# Supplementary Note: Sequence Edits to a Helical Minibinder Against a Thioredoxin-like Fold Protein

Target, a thioredoxin-like fold domain-containing protein from Candidatus Saccharibacteria bacterium: MRAVILYHPRSEHEGTVQEYVHDFKRFKGKDLEMVSLETREGADLARLYDVVRYPAIIVIGPDGVLQKIWEAPIMPLMDEVSSYVSDYDRDIARAALLST

Starting binder, a 94-residue helical minibinder: SEEDAEALEKVQSYIRIFLRMLAEAAPELSEEISRAQSILEAGVSTEEEAQELGQALERLAQALEEKGEEGEAFLQELQRLIKILGAVRERMAQ

The predicted pose of the binder on its target:
């Protein structure tokens, strides 16, 4: 699972996004990728998944299928987002598969 | 306890983020928002301080109720946060 937060740089919400990502790492030990809408990747993600309100958190499966989306103005609880983001659990699952 | 302190810090983080999003969406509520933000900035570590935060959020909820339909989504989330904070406070009192 890949979790991304899409945001407008130099917007009023950029500082809030930075704080959310920082606290997510602090409380959950997991990464949430900040992706600016001014980058090619950010614009492509927004177009591909029809994201229209920002900031937005999206979770994308390994096959590129959108699993979950949360759009502004209400930011989701970090526990809810964390249930989809499994950097540690994904690494453990891959290690287990490779060891069999 | 350490678990109670962490829970209090997590709910404070979420409330701070909520208030920033609300301030952008409803600048007319700046007085009520600023009061809650000031309590968070000073730091909340005791039940008494958490009670003070809860009271400020209740006043903000009353102001949101007056907005009617436009404030309904924020009001529902704020009431959820007040409930979470209340549960943390109840644990601290034990």
């Amino acid at each position: 699972m890949r979790a991304v937060i899409l945001y407008h740089p130099r917007s009023e919400h950029e500082g809030t996004v930075q704080e959310y990502v920082h606290d997510f790492k602090r409380f959950k030990g997991k990464d949430l990728e900040m992706v600016s809408l001014e980058t090619r990747e950010g614009a492509d993600l927004a177009r591909l998944y029809d994201v229209v309100r920002y900031p937005a958190i999206i979770v994308i499966g390994p096959d590129g299928v959108l699993q979950k989306i949360w759009e502004a103005p209400i930011m989701p609880l970090m526990d809810e987002v964390s249930s989809y983001v499994s950097d540690y659990d994904r690494d453990i699952a891959r290690a287990a598969l490779l060891s069999t | 306890s350490e678990e109670d302190a962490e829970a209090l810090e997590k709910v404070q983080s979420y409330i701070r983020i909520f208030l920033r999003m609300l301030a952008e969406a409803a600048p007319e509520l700046s007085e009520e928002i600023s009061r809650a933000q000031s309590i968070l900035e000073a730091g909340v570590s005791t039940e008494e301080e958490a009670q003070e935060l809860g009271q400020a959020l209740e006043r903000l909820a009353q102001a949101l109720e007056e907005k009617g339909e436009e404030g309904e989504a924020f009001l529902q989330e704020l009431q959820r946060l007040i409930k979470i904070l209340g549960a943390v406070r109840e644990r601290m009192a034990q």

The site on the target combines helix residues (H13, T16, E19, Y20, D23, R26, F27, K28, M78, D79, E80) with loop residues (E12, P55, P73, I74, M75, P76, L77). It is greasy in the middle, around F27, M75 and L77, and ringed by charge, most of it acidic, with R26 and K28 as basic exceptions.

The binder covers this site with two helices. Helix 1 supplies E9, K10, S13, Y14, R16, I17, R20, M21 and E24; helix 4 supplies F74, E77, R80 and I84.

Every effect described here rests on how a structure prediction model scores the interface; poses and outcomes alike are computed, not measured. Each round edits the parent sequence, which is the best design at that point.

## 1. E9D/M21D

Round 1 pairs E9D with M21D on helix 1, and predicted affinity decreases sharply. The parent sequence stays. In it, E9 forms a salt bridge with the target's R26 and packs on F27, while M21 sits among T16, P55, P73 and M75. The double variant has no dependable pose, so its new contacts cannot be read. A likely problem is the charge that D21 brings to a largely nonpolar pocket, although the pairing leaves the share of each edit unknown.

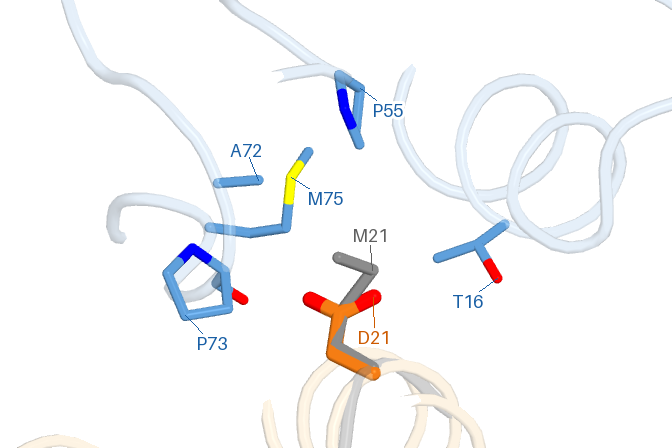
Close-up of M21D laid onto the earlier design's pose, with the old side chain gray, the new one orange and target residues T16, P55, A72, P73 and M75 blue. The close-ups each come from a single predicted structure, whose polar contacts are dashed; the text follows the consensus of the predictions, so the two can differ.

## 2. R16A

The edit is R16A, in the middle of helix 1. It is predicted to weaken binding by a wide margin, and the parent sequence is kept. R16 makes salt bridges with two acidic target residues, E19 and D23, and also packs on E19. Alanine has neither the charge nor the reach to replace these contacts, which probably explains the loss. The model does not place the variant with confidence.

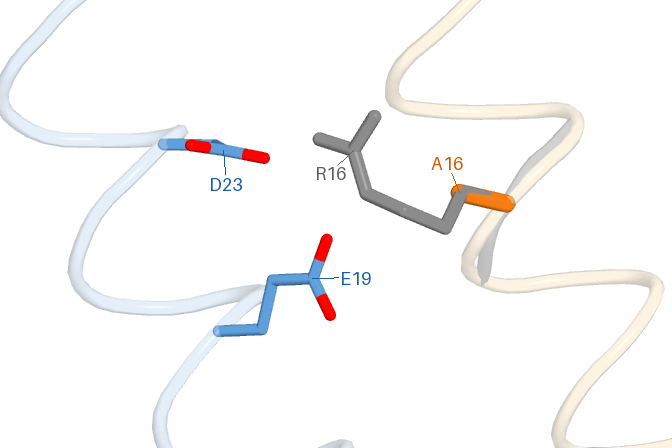
Close-up of R16A laid onto the earlier design's pose, with target residues E19 and D23.

## 3. Y14W/R80Y

Y14W on helix 1 is combined with R80Y on helix 4, and a large drop in predicted affinity follows. Neither edit is carried forward. Y14 and R80 both pack on the target's L77, so the round changes two neighbors of one residue at once. Without a trustworthy pose for the variant, the contacts do not show which replacement does the harm, or how.

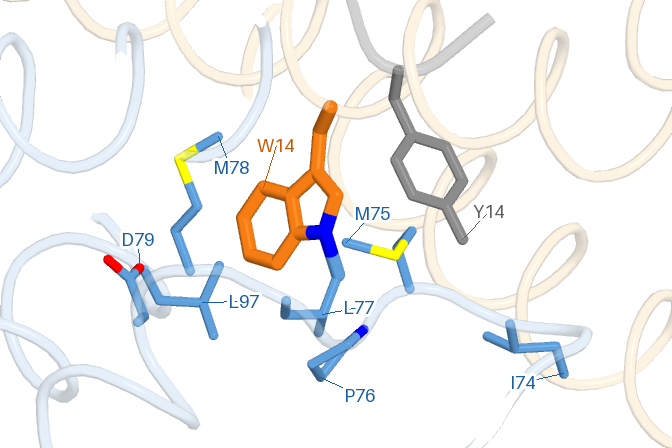
Close-up of Y14W, with target residues I74, M75, P76, L77, M78, D79 and L97.

## 4. I84F

I84F, near the end of helix 4, is tested alone and is predicted to weaken binding severely. The parent sequence remains in place. I84 packs on the target's L77. Phenylalanine is also hydrophobic, so loss of greasy character is not the issue; its larger ring may simply not fit the space. The interface is no longer modelled with confidence.

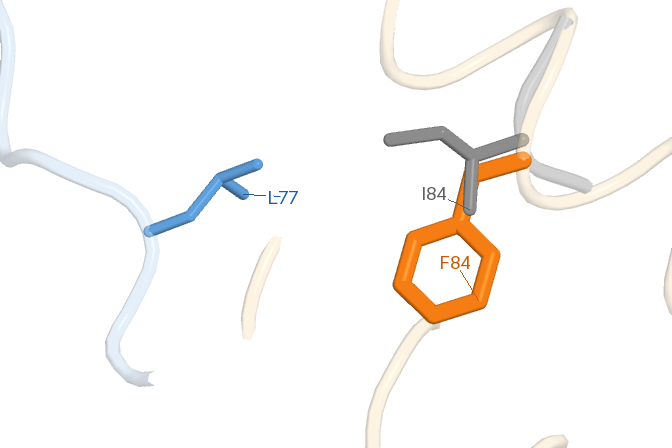
Close-up of I84F, with target residue L77.

## 5. K10L/R20K/F74W

Three edits arrive together: K10L and R20K on helix 1, and F74W on helix 4. Predicted affinity increases, and the triple variant becomes the parent sequence. K10 had a salt bridge with the target's D79 but also lay close to the like-charged K28; L10 gives up both and keeps its packing on F27. K20 retains the salt bridge with target E19 but loses R20's packing on T16. W74 still packs on P73 and I74. Relief from the repulsion at K28 may contribute, but nothing here isolates one edit from the others.

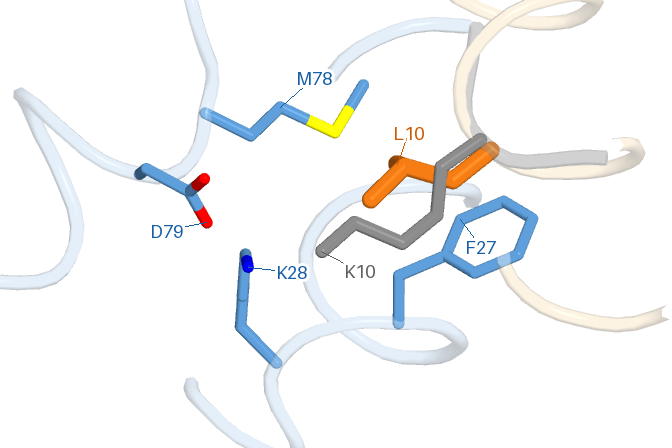
Close-up of K10L, with target residues F27, K28, M78 and D79.

## 6. E9Y/R16L

E9Y and R16L replace two charged residues of helix 1, and the pair is predicted to weaken binding greatly. The parent sequence is unchanged. There, E9 pairs with the target's R26 and packs on F27, while R16 holds a salt bridge with E19. Neither tyrosine nor leucine carries a charge to restore these pairings, a plausible reason for the drop. The variant's own contacts are too uncertain to describe.

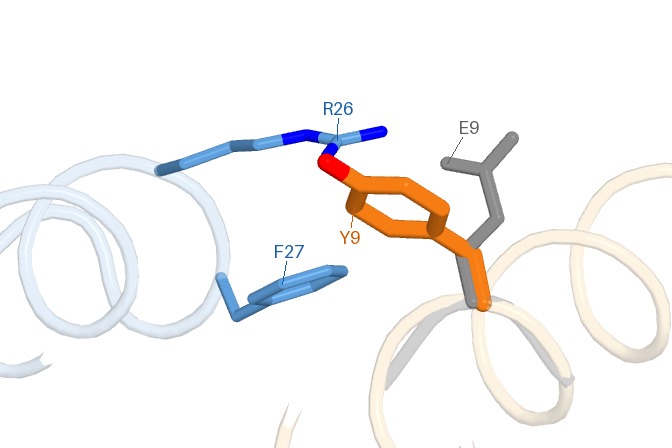
Close-up of E9Y laid onto the earlier design's pose, with target residues R26 and F27.

## 7. I17Y/W74S

This round joins I17Y on helix 1 to W74S on helix 4. Predicted affinity falls steeply, and both edits are dropped. I17 packs on the target's T16, E19, Y20 and M75; W74 packs on P73 and I74. Serine is small and polar, so it probably gives up most of tryptophan's hydrophobic contact. Tyrosine's added bulk at position 17 could matter too, but the two effects cannot be separated, and no reliable pose helps to do so.

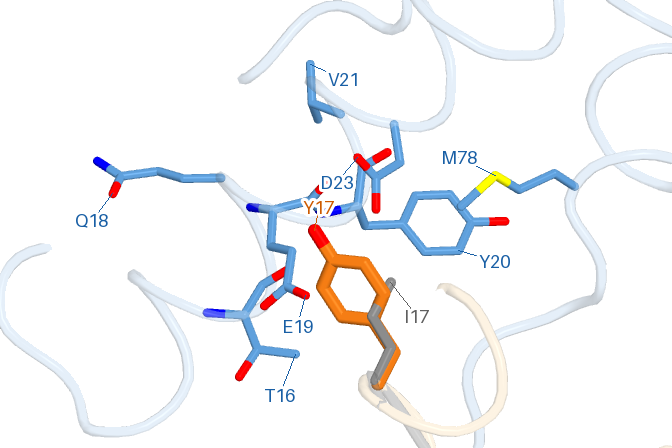
Close-up of I17Y laid onto the earlier design's pose, with target residues T16, Q18, E19, Y20, V21, D23 and M78.

## 8. M21F

M21F is a single edit on helix 1, and it is predicted to weaken binding, though less drastically than a collapse of the interface. The parent sequence stands. M21 packs on the target's T16, P55 and P73. F21 keeps T16 and P55, gains H13 and M75, and loses P73. Nearby, K20 now packs on T16, while S13 no longer packs on F27. The count of neighbors does not explain the result; a rigid ring may suit this pocket less well than methionine's flexible chain.

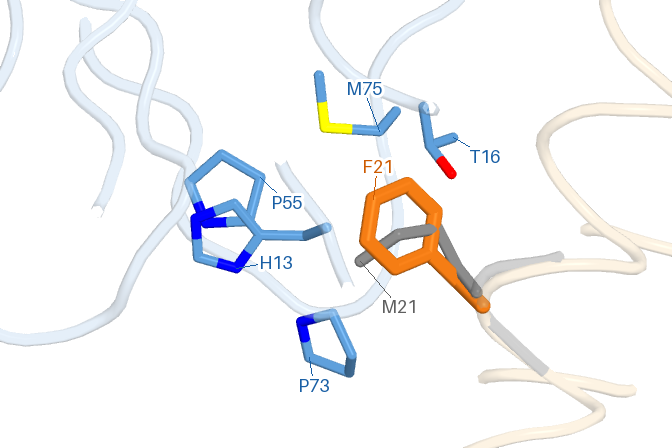
Close-up of M21F, with target residues H13, T16, P55, P73 and M75.

## 9. R16L/M21F/E24N

R16L, M21F and E24N all fall on helix 1, and together they cut predicted affinity heavily. The parent sequence carries on. R16 provides the salt bridge with target E19, M21 fills the pocket by T16, P55 and P73, and E24 packs on target E12 despite their matching negative charges. Losing the positive charge at position 16 is a likely contributor. E24N might have eased a repulsion, but any such benefit is hidden in this combination, which has no confident placement.

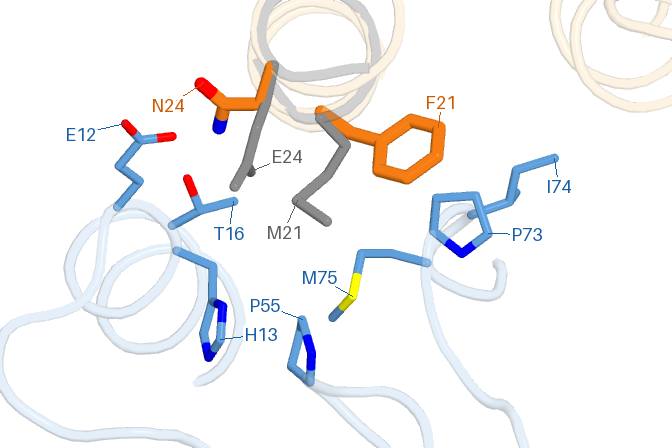
Close-up of M21F and E24N laid onto the earlier design's pose, with target residues E12, H13, T16, P55, P73, I74 and M75.

## 10. L10A/Y14L

L10A and Y14L both trim side chains on helix 1. The pair is predicted to weaken binding strongly, so the parent sequence is retained. L10 packs on the target's F27. Y14 packs on M75, P76 and L77 and makes a hydrogen bond to the backbone of M75, which leucine's side chain cannot make. The reduced hydrophobic surface at position 10 may also count. The model offers no firm pose, and the two edits are not resolved.

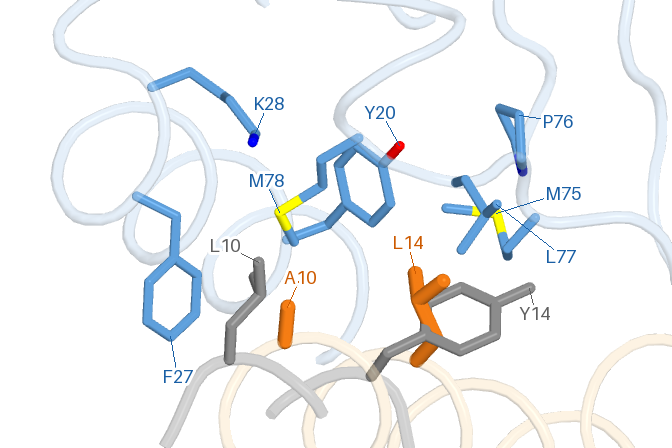
Close-up of Y14L and L10A, with target residues Y20, F27, K28, M75, P76, L77 and M78.

## 11. L10E/E24Q

With L10E and E24Q, both on helix 1, predicted affinity increases, and the double variant becomes the new parent sequence. E10 keeps the packing on target F27 and adds a salt bridge with K28, at the price of sitting near the like-charged D79. Q24 still packs on the target's E12 and now hydrogen-bonds to its backbone. Better charge matching probably helps at both positions, since E10 faces a basic residue and Q24 no longer repels an acidic one. Their separate contributions remain unknown.

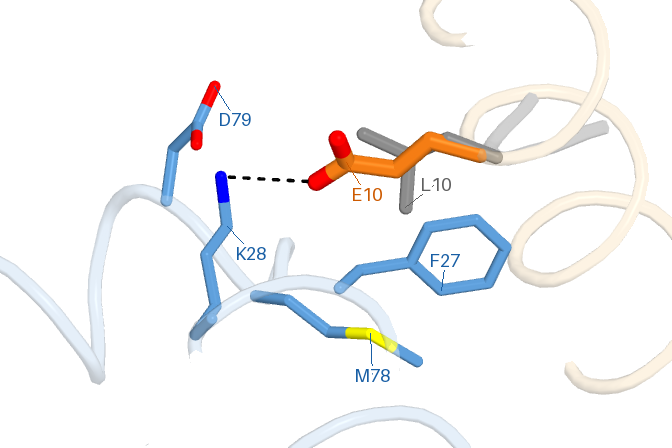
Close-up of L10E, with target residues F27, K28, M78 and D79.

## 12. E10N

E10N changes one residue of helix 1 and is predicted to weaken binding, so E10 stays in the parent sequence. Asparagine still packs on the target's F27, but the salt bridge with K28 is gone. The nearby like charge of D79 ceases to matter as well, yet that relief does not compensate. As a single edit, this points to the negative charge beside K28 as useful.

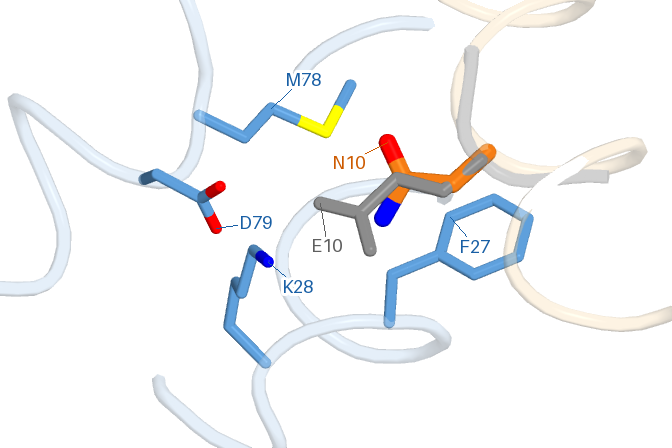
Close-up of E10N, with target residues F27, K28, M78 and D79.

## 13. E10D/R80H

E10D on helix 1 is joined by R80H on helix 4, and predicted affinity drops by a large amount. The parent sequence is not altered. E10 packs on the target's F27 and pairs with K28; the binder's R80 packs on L77 and forms a salt bridge with the target's E80. Aspartate keeps the negative charge but is shorter, and histidine is a weaker source of positive charge, so both ionic contacts may suffer. With the pose unsettled, neither can be singled out.

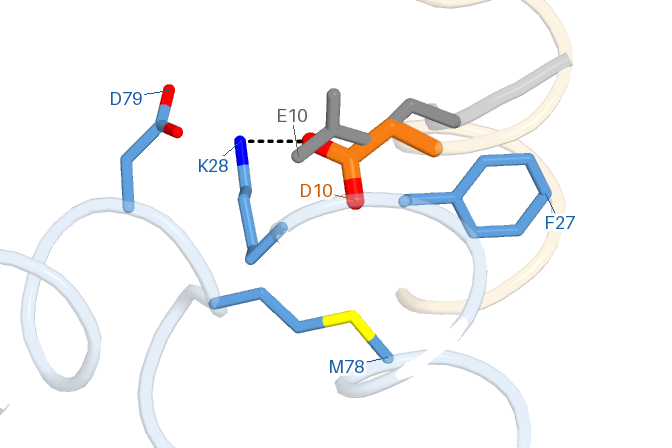
Close-up of E10D, with target residues F27, K28, M78 and D79.

## 14. Q24R/W74M

Q24R on helix 1 and W74M on helix 4 are predicted to weaken binding markedly, and the parent sequence holds. Q24's packing on target E12 and its hydrogen bond to that residue's backbone disappear; R24 makes only marginal contact with E12 and H13. M74 still packs on P73 and I74, as W74 does, and M21 picks up M75. Arginine's charge should suit an acidic neighbor, so charge alone does not account for the loss. Methionine's smaller surface may add to it.

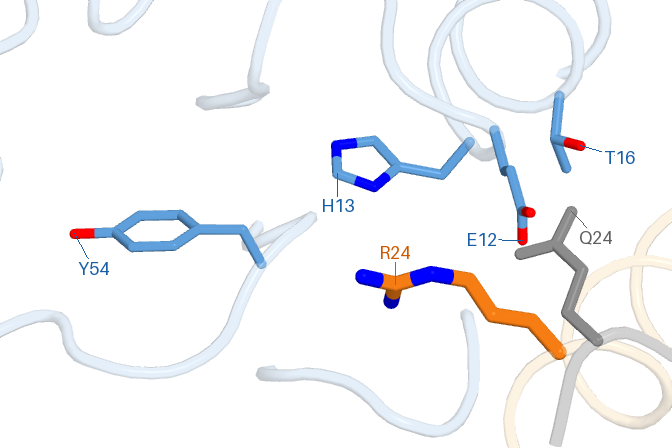
Close-up of Q24R, with target residues E12, H13, T16 and Y54.

## 15. E10I/K20S/Q24Y

E10I, K20S and Q24Y alter three positions along helix 1, and a steep fall in predicted affinity results. None is adopted. I10 packs on target F27 without the salt bridge to K28. S20 packs on T16 but loses the salt bridge to E19. Y24 packs on E12 without the backbone hydrogen bond. R16 gains packing on E19. The loss of three polar contacts at once is a reasonable explanation, though their relative weight is unknown.

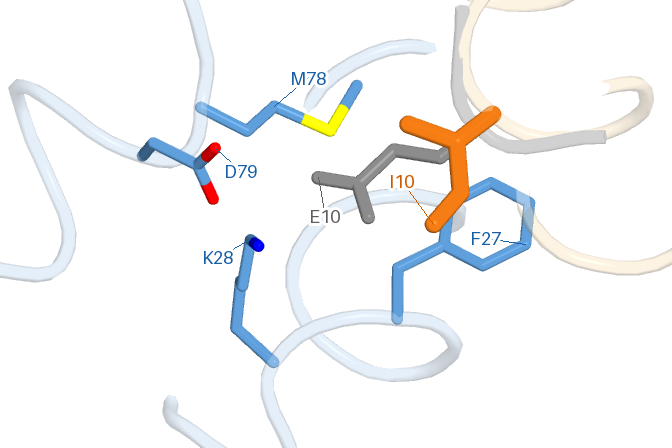
Close-up of E10I, with target residues F27, K28, M78 and D79.

## 16. E10W/A73E

E10W on helix 1 is paired with A73E on helix 4, and binding is predicted to weaken profoundly. The parent sequence persists. W10 packs on the target's F27, as E10 does, but has no charge to offer K28. At position 73, alanine lies at the edge of I74, whereas glutamate packs on it. That extra contact brings no visible benefit, perhaps because a charged side chain gains little beside isoleucine. The round cannot apportion the damage.

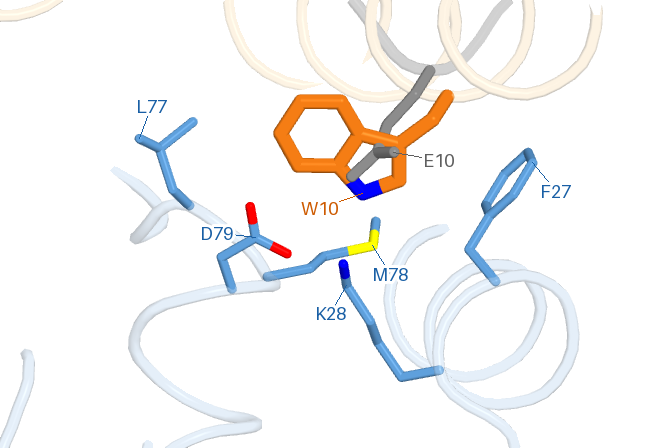
Close-up of E10W, with target residues F27, K28, L77, M78 and D79.

## 17. Y14I

Y14I, on helix 1, leaves predicted affinity essentially unchanged, and the parent sequence keeps Y14. The tyrosine packs on the target's M75, P76 and L77 and hydrogen-bonds to the backbone of M75. Isoleucine loses that bond and the contacts with M75 and P76, but holds L77 and adds Y20, while M21 gains H13. The new hydrophobic contacts may offset the missing hydrogen bond.

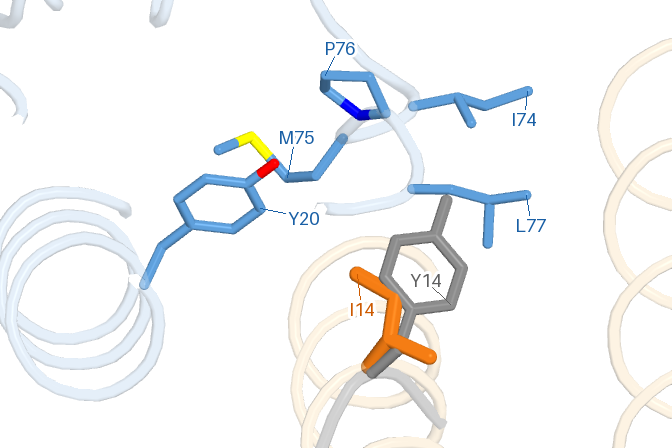
Close-up of Y14I, with target residues Y20, I74, M75, P76 and L77.

## 18. S13N

S13N is a small change on helix 1, yet predicted affinity decreases dramatically, and S13 is kept. Serine hydrogen-bonds to the target's D23 and packs on both D23 and F27; asparagine retains only F27. Asparagine is also able to form hydrogen bonds, so its larger size, rather than its polarity, is the more likely obstacle.

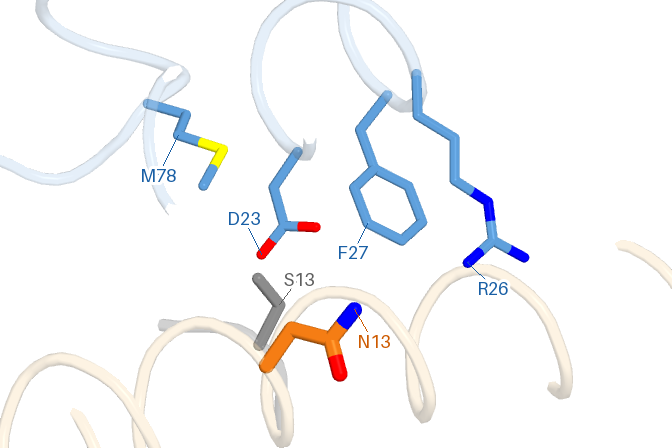
Close-up of S13N, with target residues D23, R26, F27 and M78.

## 19. E77Q

E77Q, on helix 4, is predicted to strengthen binding and enters the parent sequence. Both side chains pack on the target's I74, so the direct contact is the same. Elsewhere, M21 gains H13 and loses P73. The contacts hardly explain the gain; removing a negative charge next to a hydrophobic residue may help.

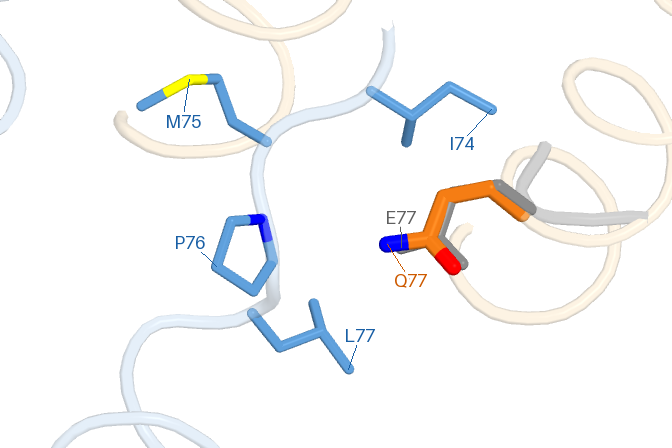
Close-up of E77Q, with target residues I74, M75, P76 and L77.

## The resulting design

The overall best is the sequence from round 19. It differs from the start by K10E, R20K, E24Q, F74W and E77Q, and its predicted affinity is far higher.

Final binder: SEEDAEALEEVQSYIRIFLKMLAQAAPELSEEISRAQSILEAGVSTEEEAQELGQALERLAQALEEKGEEGEAWLQQLQRLIKILGAVRERMAQ

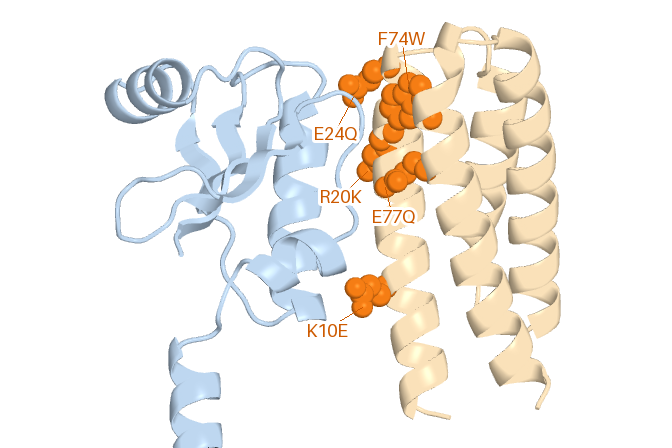
The whole final complex, with the target pale blue, the binder pale orange and the side chains that differ from the start shown as orange spheres.

## What this target wants from a binder

The predictions favor a helix 1 whose charges mirror the target's. R16 should stay basic to meet E19: its loss alone is severe. K20 serves the same acidic residue, though its replacement by serine was tried only in company. Position 10 favors glutamate, which packs on F27 and pairs with K28; asparagine alone is worse, and aspartate, isoleucine and tryptophan fail only within combinations. E9, opposite R26, is best left alone, with the same reservation.

Between these charges, size matters. S13 should remain small beside D23 and F27. M21 suits its pocket better than phenylalanine does, and an acid there looks risky. I17 has only one, combined, test against it. Position 14 tolerates tyrosine or isoleucine, so its hydrogen bond seems dispensable. At position 24, neutral glutamine by E12 is the favored choice, supported by combined edits only.

Helix 4 needs a broad hydrophobic residue at 74, where tryptophan covers P73 and I74, and neutral glutamine at 77. I84 should not grow into phenylalanine against L77. R80 packs on L77 and pairs with the target's E80; its replacements fared badly, but never alone.

What to avoid, on these predictions, is losing a matched charge, placing acids in the greasy center, or enlarging side chains where the fit is already close.